User: Which surface of the Cupin 2 conserved barrel domain-containing protein does this nanobody cover?

Target: METKDLRDLVRFAEEGPRHGTVFESAHLWSEVVCLDRAQELGPIADPDSDGLCLLLAGQVAVQVGRGRRRLGQWGTVLVPAGSELTIRNASIEPAVILLVAAPPPTPRPISE

Starting nanobody: EVQLVESGGGLVQPGGSLTLSCAASGFTFSVSLMAWYRQAPGKKRELVAGINGAGSTYYMDSVKGRFTISRDNAKNSVYLQMNSLRAEDTAVYYCARIVQGWGGMVLEIHWGQGTLVTVSS

Here is the predicted structure of the unmutated complex.
């Protein structure tokens, strides 16, 4: 049995968003993303994976494809395969997001 | 705890062949992005070859056609077959597990301790 307390993965940096790996399996990827004020994630997409974005703390503006919505704590959004996701923290409060993808995202080629 | 243990390095003549092996533990190997890097003395560490969980491969240009990366998910192992070796292939070779997040961002690289390959007459 594998367990983690997601609070142990929460880190912020002025340079940009911080990421922490939660669990990876044959069928599922999960990570925590921490956005300090004015930081953003994306645009990102995966051609083969659906994603779940869950806000654990703070408030963010999300865009999925052409759809836009603000999310607060416990807010969730489905990111269908092939749709672009952007998450922006326009608030002064830090934001903590859980991202889950199934199947795990397609690996990108490593450059440089 | 992630562990990557390389083996198979040694001294070989130009034109010769070697097979490097890497035994992995402490993570879900079958879905992982695995790679071989190398570092020659005084040079930056460089990506040589990569293989994803689905078996798709990448090679740097100078090794294409000479090197082959492969994996055996039942043995939690990744291999580098090196043929037609040249003096410029002399380096310490490192097995690596690359953790990519959603969108291909490299979150972490876990390194083995390295195995020395010397190509010399």
């Amino acid at each position: 049995m594998e367990t983690k307390d997601l609070r142990d993965l929460v880190r912020f940096a002025e340079e940009g968003p911080r990421h922490g790996t939660v669990f990876e399996s044959a069928h599922l990827w999960s990570e925590v993303v921490c956005l300090d004020r004015a930081q953003e994630l994306g645009p990102i997409a995966d051609p083969d994976s659906d994603g779940l974005c869950l806000l654990l703390a703070g408030q963010v503006a999300v865009q999925v494809g052409r759809g836009r919505r603000r999310l607060g704590q416990w807010g969730t959004v489905l990111v269908p395969a092939g749709s672009e996701l952007t998450i922006r923290n326009a608030s002064i409060e830090p934001a903590v997001i859980l991202l889950v993808a199934a199947p795990p995202p397609t690996p990108r080629p490593i450059s440089e | 705890e992630v562990q990557l243990v390389e083996s198979g390095g040694g001294l070989v003549q130009p034109g010769g062949s070697l097979t490097l092996s890497c035994a992995a533990s402490g993570f879900t190997f079958s879905v992982s992005l695995m790679a071989w890097y190398r570092q020659a003395p005084g040079k930056k560490r460089e990506l040589v070859a990569g293989i994803n969980g689905a078996g798709s491969t990448y090679y740097m240009d100078s090794v294409k056609g000479r090197f082959t990366i492969s994996r055996d998910n039942a043995k939690n192992s990744v291999y580098l077959q090196m043929n037609s070796l040249r003096a410029e292939d002399t380096a310490v070779y490192y097995c690596a597990r690359i953790v990519q997040g959603w969108g291909g961002m490299v979150l972490e690289i876990h390194w083995g301790q390295g195995t020395l390959v010397t190509v010399s007459s």

Advisor: It covers a group of target strands bearing His19, Glu24, Trp29, Glu31, Val79 and Leu99, along with a proline-rich loop near the C-terminus. Numbering runs sequentially along each chain, not by an antibody scheme. All structures here are computer models, and the effects on binding are predicted from them, not measured.

User: With the starting nanobody as the reference, how does Val31Tyr/Trp102Val fare?

Advisor: Val31 in CDR1 rests against target Glu24, Ser25 and Ala26. Trp102 in CDR3 lies against target Ile44, Gly51, Val79, Leu99 and Pro105, and its backbone hydrogen-bonds to Glu31. The variant ranks lower, and its placement on the target is uncertain. Valine probably cannot fill the tryptophan's hydrophobic site, though either replacement could be responsible.

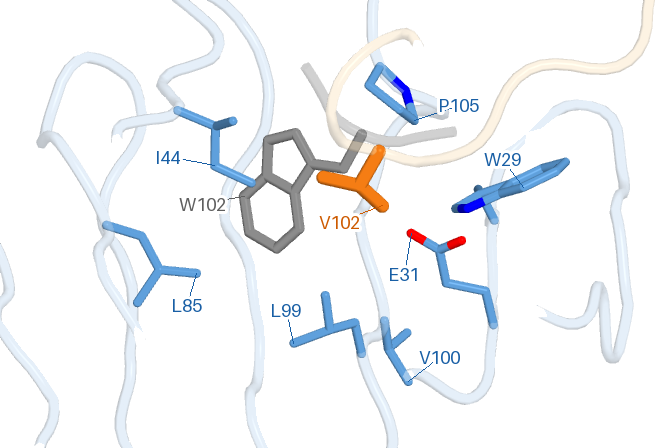
Trp102Val near target Trp29, Ile44 and Leu99, with the old side chain gray, the new one orange and target residues blue. Throughout, dashed lines are the polar contacts of just the one model drawn; some don't hold up in repeat predictions, and the text doesn't count them.

User: What about Gln100Pro in CDR3?

Advisor: Gln100 touches target Arg108 and hydrogen-bonds to its backbone. This variant ranks far higher and becomes the reference. Pro100 meets target Pro107 and accepts a backbone hydrogen bond from Trp29, while binder Trp102 trades target Ile44 and Pro105 for Trp29. Proline's rigid ring may hold CDR3 in a shape that suits the strands.

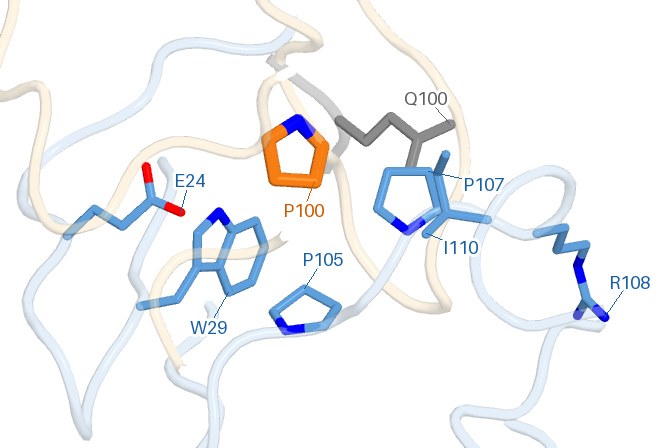
Gln100Pro with target Trp29, Pro107 and Arg108.

User: And Gly50Pro in CDR2?

Advisor: Gly50 only grazes target Ile110. Proline ranks higher and is carried forward. It sits against target Thr106 and Pro109, and binder Tyr58 gains contact with Thr106 and a hydrogen bond to Asp48 on the target. A closer fit along the proline-rich loop is the likely benefit.

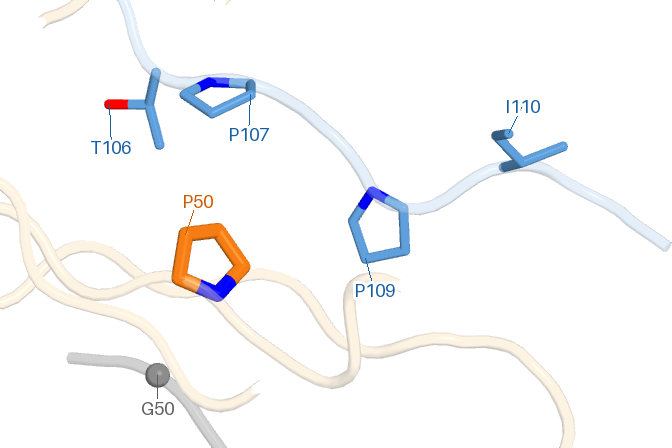
Gly50Pro beside target Thr106, Pro109 and Ile110.

User: What does Tyr58Trp do?

Advisor: Tyr58 in CDR2 hydrogen-bonds to target Asp48 and Arg108 and leans on Thr106 and Arg108. The variant ranks lower, so tyrosine stays. Trp58 reaches target Arg108, Pro109 and the Pro107 backbone, but binder Leu47 and Pro50 both lose Pro109. In these surroundings, the larger ring may displace its neighbors.

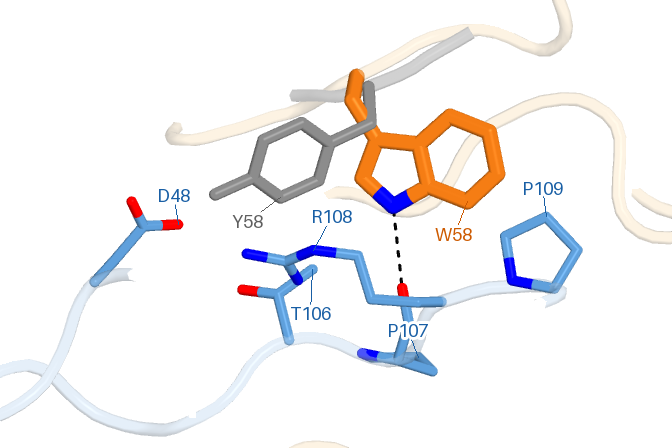
Tyr58Trp with target Asp48, Arg108 and Pro109.

User: How does Tyr59Asn/Gly101Ile/Gly103Gln compare?

Advisor: The old residues make only glancing contacts: Tyr59 in CDR2 with target Pro109, and the CDR3 glycines with a patch including Trp29, Glu31 and Ile44. Together the replacements rank far lower, with no dependable placement. CDR3 may need glycine's small size or backbone freedom, but the individual effects cannot be separated.

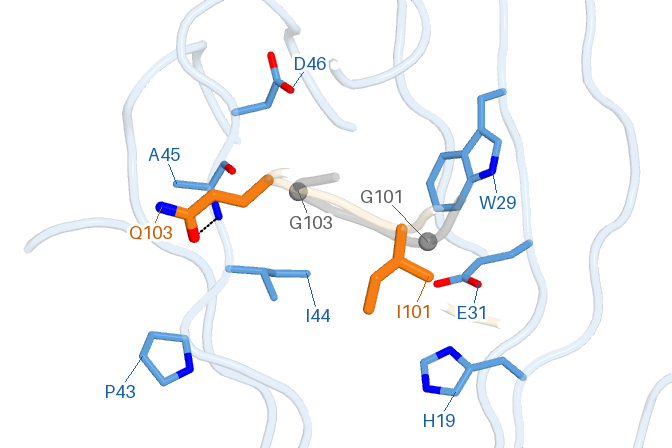
Gly101Ile and Gly103Gln near target Trp29, Glu31 and Ile44.

User: What happens with Leu33Ser in CDR1?

Advisor: Leu33 contacts target Thr106 and Pro107. Serine ranks about level, leaving the reference unchanged. It still touches Pro107, and binder Asn52 and Ser56 gain hydrogen bonds to the target loop. Losses elsewhere, including the bond from binder Tyr58 to target Asp48, may cancel those gains.

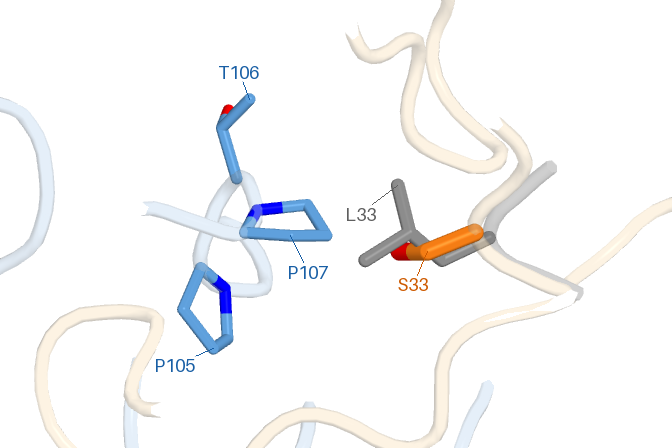
Leu33Ser beside target Pro105, Thr106 and Pro107.

User: And Pro50Gly/Pro100Gly/Met105Thr?

Advisor: Pro50 rests on target Thr106 and Pro109, Pro100 hydrogen-bonds to target Trp29, and Met105 in CDR3 touches target Ile44. This combination ranks far lower. No reliable arrangement emerges, so its contacts are unknown. Added flexibility and lost hydrophobic surface are both plausible causes.

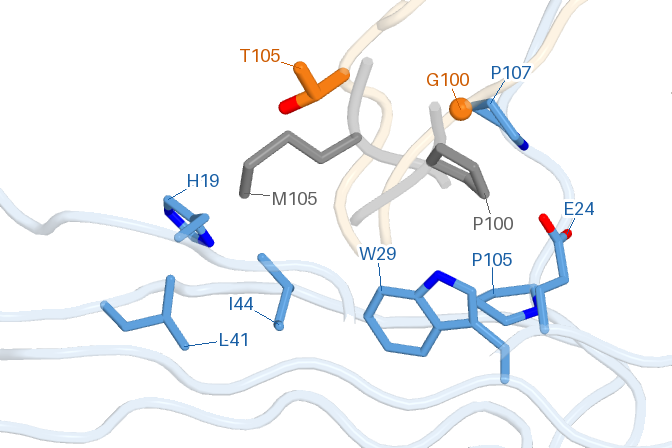
Pro100Gly and Met105Thr with target Trp29, Ile44 and Pro107.

User: Where does Pro100Arg/Leu107Tyr land?

Advisor: Pro100 holds the backbone bond to target Trp29, and Leu107, also in CDR3, lies against target His19. The pair ranks far lower than the reference and cannot be placed with confidence. Bulkier side chains may crowd the strands, or the loop may miss proline's constraint.

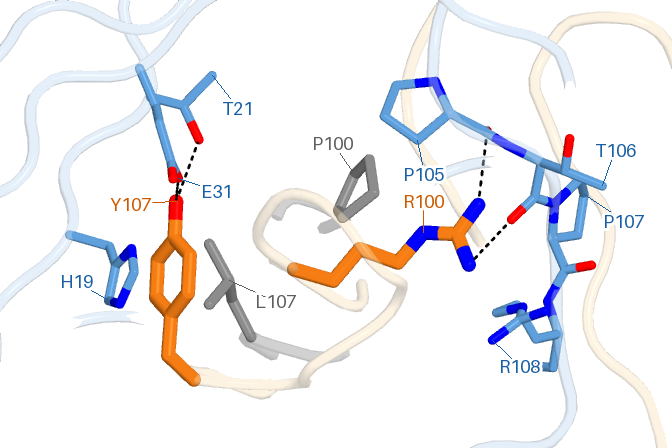
Pro100Arg/Leu107Tyr near target His19, Glu31 and Pro107.

User: What about Pro50Ser alone?

Advisor: Pro50 lies against target Thr106 and Pro109. With serine, the design ranks far lower. Ser50 makes no lasting contact, binder Leu47 loses target Pro107, and binder Tyr58 loses target Asp48 and Thr106. The contacts that arrived with proline disappear, and a hydroxyl without a partner may add its own cost.

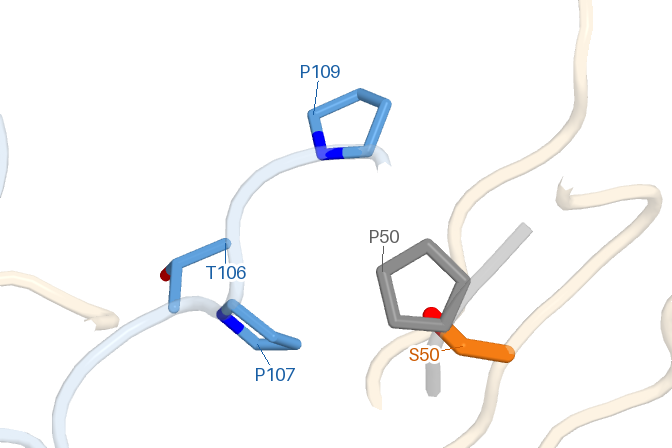
Pro50Ser with target Thr106, Pro107 and Pro109.

User: How does Ile98Val in CDR3 fare?

Advisor: Ile98 sits against target Pro107. The variant ranks lower and is set aside. Valine, one carbon smaller, only brushes Pro107, and binder Leu47 and Pro50 lose target Pro109. Binder Tyr58 finds new backbone hydrogen bonds, but these apparently do not offset the looser fit.

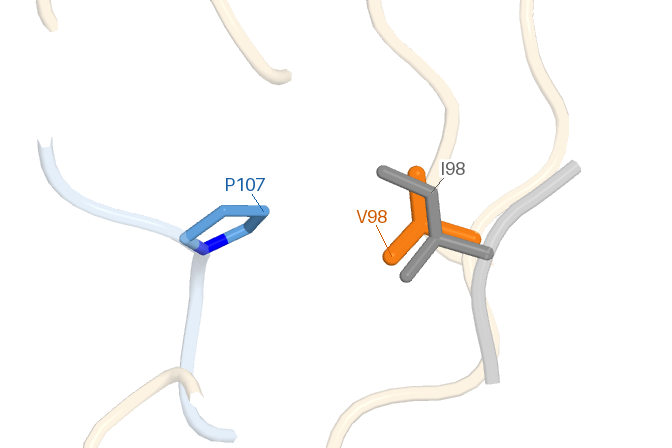
Ile98Val beside target Pro107.

User: What comes of combining replacements as Leu33Ser/Tyr58Trp?

Advisor: In the reference, Leu33 touches target Thr106 and Pro107, while Tyr58 engages target Asp48, Thr106 and Arg108. The pair ranks higher and becomes the reference, with both introduced prolines retained. Ser33 meets target Pro107, Trp58 meets target Pro109, and binder Asn52 hydrogen-bonds to the target backbone at Pro104 and Pro105. Neither replacement helps alone, so the smaller serine may let the loop settle where tryptophan fits.

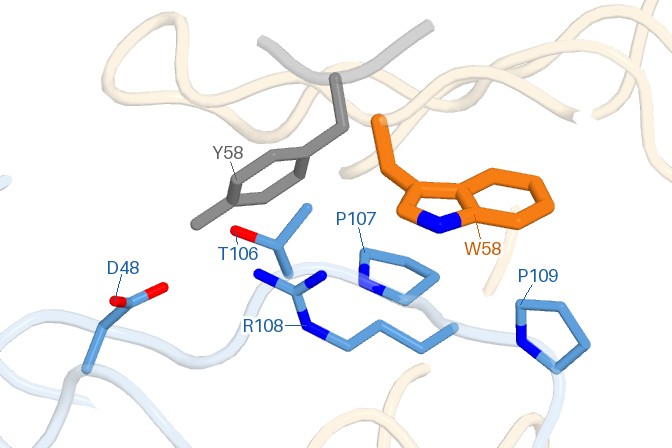
Tyr58Trp, from the paired variant, with target Pro107, Arg108 and Pro109.

User: And Leu107Gln?

Advisor: Binder Leu107 contacts target His19. Glutamine ranks far lower. It still reaches His19, but hydrogen bonds vanish between binder Trp102 and target Glu31, and between binder Asn52 and target Pro105. A nonpolar side chain here may help position the rest of CDR3.

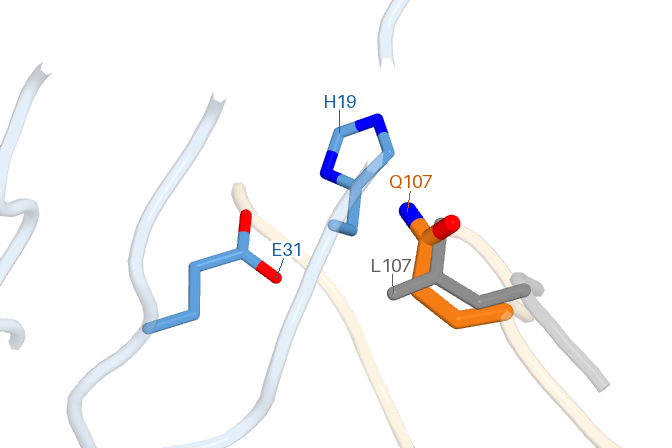
Leu107Gln near target His19 and Glu31.

User: What does Pro50Gly/Ile98Val/Val99Thr do?

Advisor: Pro50 and Ile98 now both touch target Pro107, while Val99 in CDR3 skims target Thr21. The variant ranks higher, and all three replacements enter the reference. Val98 keeps the Pro107 contact, Gly50 and Thr99 hardly reach the target, and binder Met105 gains target Glu112. These contacts do not clearly explain the gain, and no single replacement can take the credit.

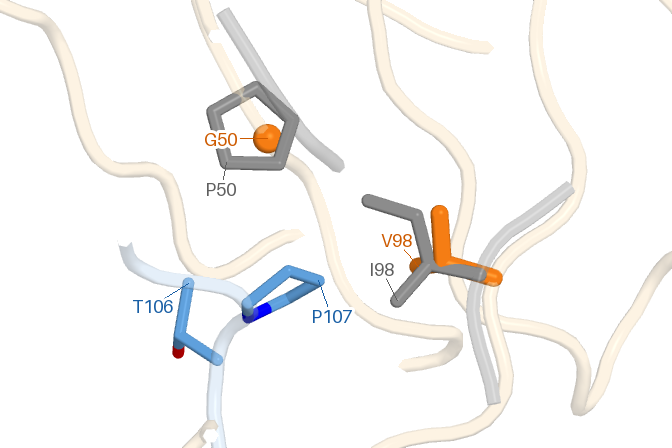
Pro50Gly and Ile98Val beside target Thr106 and Pro107.

User: How does Trp58Asn compare?

Advisor: Trp58 covers target Arg108 and Pro109. The replacement ranks far lower. Asn58 hydrogen-bonds to the target backbone at Thr106 and Pro107, yet binder Trp102 loses its bond to target Glu31, and binder Met105 leaves target Ile110 and Glu112. A broad aromatic face seems to support this loop better than a short polar group.

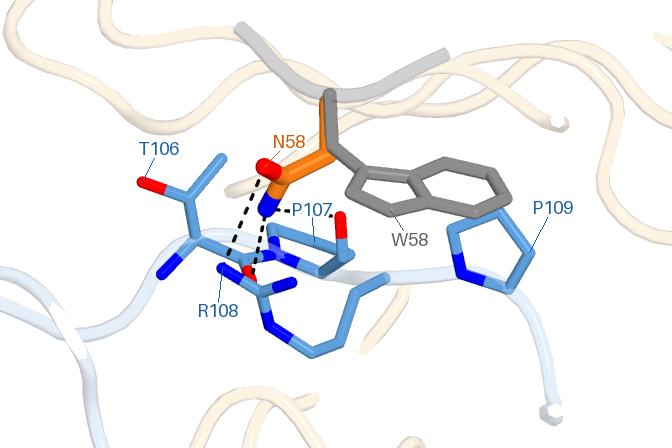
Trp58Asn with target Thr106, Pro107, Arg108 and Pro109.

User: What about Gly103Leu/Gly104Glu?

Advisor: Both CDR3 glycines hydrogen-bond through their backbones to target Arg108. This variant ranks far lower and has no trustworthy modelled position. Side chains here may obstruct the close approach to Arg108 or disfavor a turn that glycine permits.

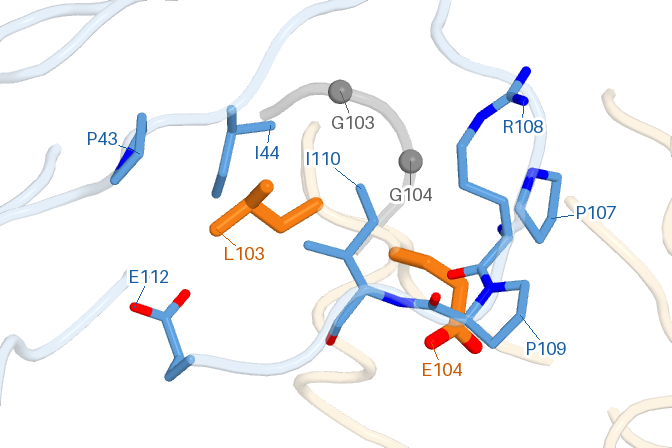
Gly103Leu/Gly104Glu laid onto the reference's pose, near target Ile44, Arg108 and Ile110.

User: And Val31Asp?

Advisor: Val31 touches target Ser25. The variant ranks about the same, so the reference keeps valine. Asp31 maintains that contact, and binder Ser33 gains a hydrogen bond to target Glu24. The position is probably exposed enough to tolerate a charge.

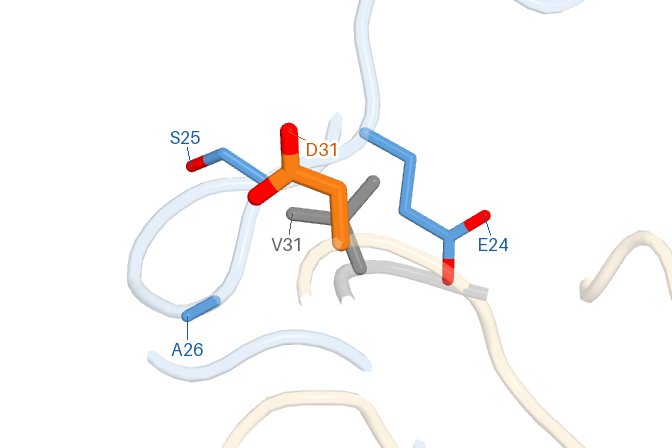
Val31Asp beside target Glu24, Ser25 and Ala26.

User: Which design ranks highest overall?

Advisor: The one carrying Leu33Ser/Tyr58Trp/Ile98Val/Val99Thr/Gln100Pro, with position 50 back at glycine. It ranks far higher than the start, and its interface is predicted with confidence.

Its sequence: EVQLVESGGGLVQPGGSLTLSCAASGFTFSVSSMAWYRQAPGKKRELVAGINGAGSTWYMDSVKGRFTISRDNAKNSVYLQMNSLRAEDTAVYYCARVTPGWGGMVLEIHWGQGTLVTVSS

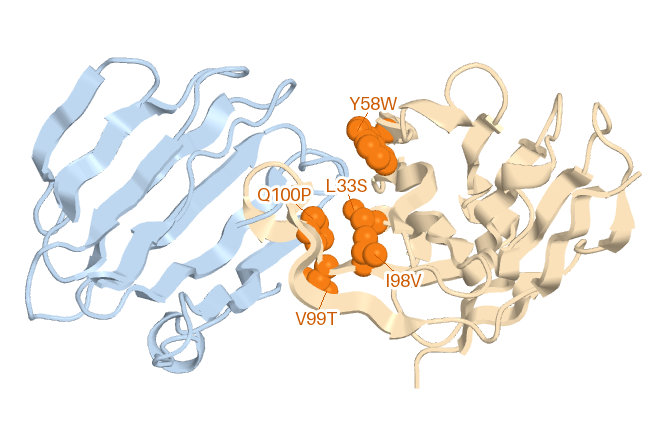
The whole final complex, with the target pale blue, the binder pale orange and side chains that differ from the start as orange spheres.

User: What does this target want from a binder?

Advisor: At the strands, the predictions favor a CDR3 with proline at 100, bonded through its backbone to target Trp29, and leucine at 107 against target His19. Between them, binder Trp102 supplies a large hydrophobic ring that lies among target Trp29, Ile44, Val79, Leu85 and Leu99.

Along the proline-rich loop, they favor tryptophan at 58 over target Arg108 and Pro109, provided serine occupies 33. Framework Leu47, a branched nonpolar residue at 98 and Met105 add contact from the binder, while its glycines at 103 and 104 offer backbone hydrogen bonds to target Arg108.

They disfavor serine at 50, asparagine at 58 and glutamine at 107, as well as the combinations that remove Pro100, Trp102 or the CDR3 glycines. Extra hydrogen bonds alone do not ensure better predicted binding, and binder positions 33, 50, 58 and 98 are best judged together, since they share the same target loop.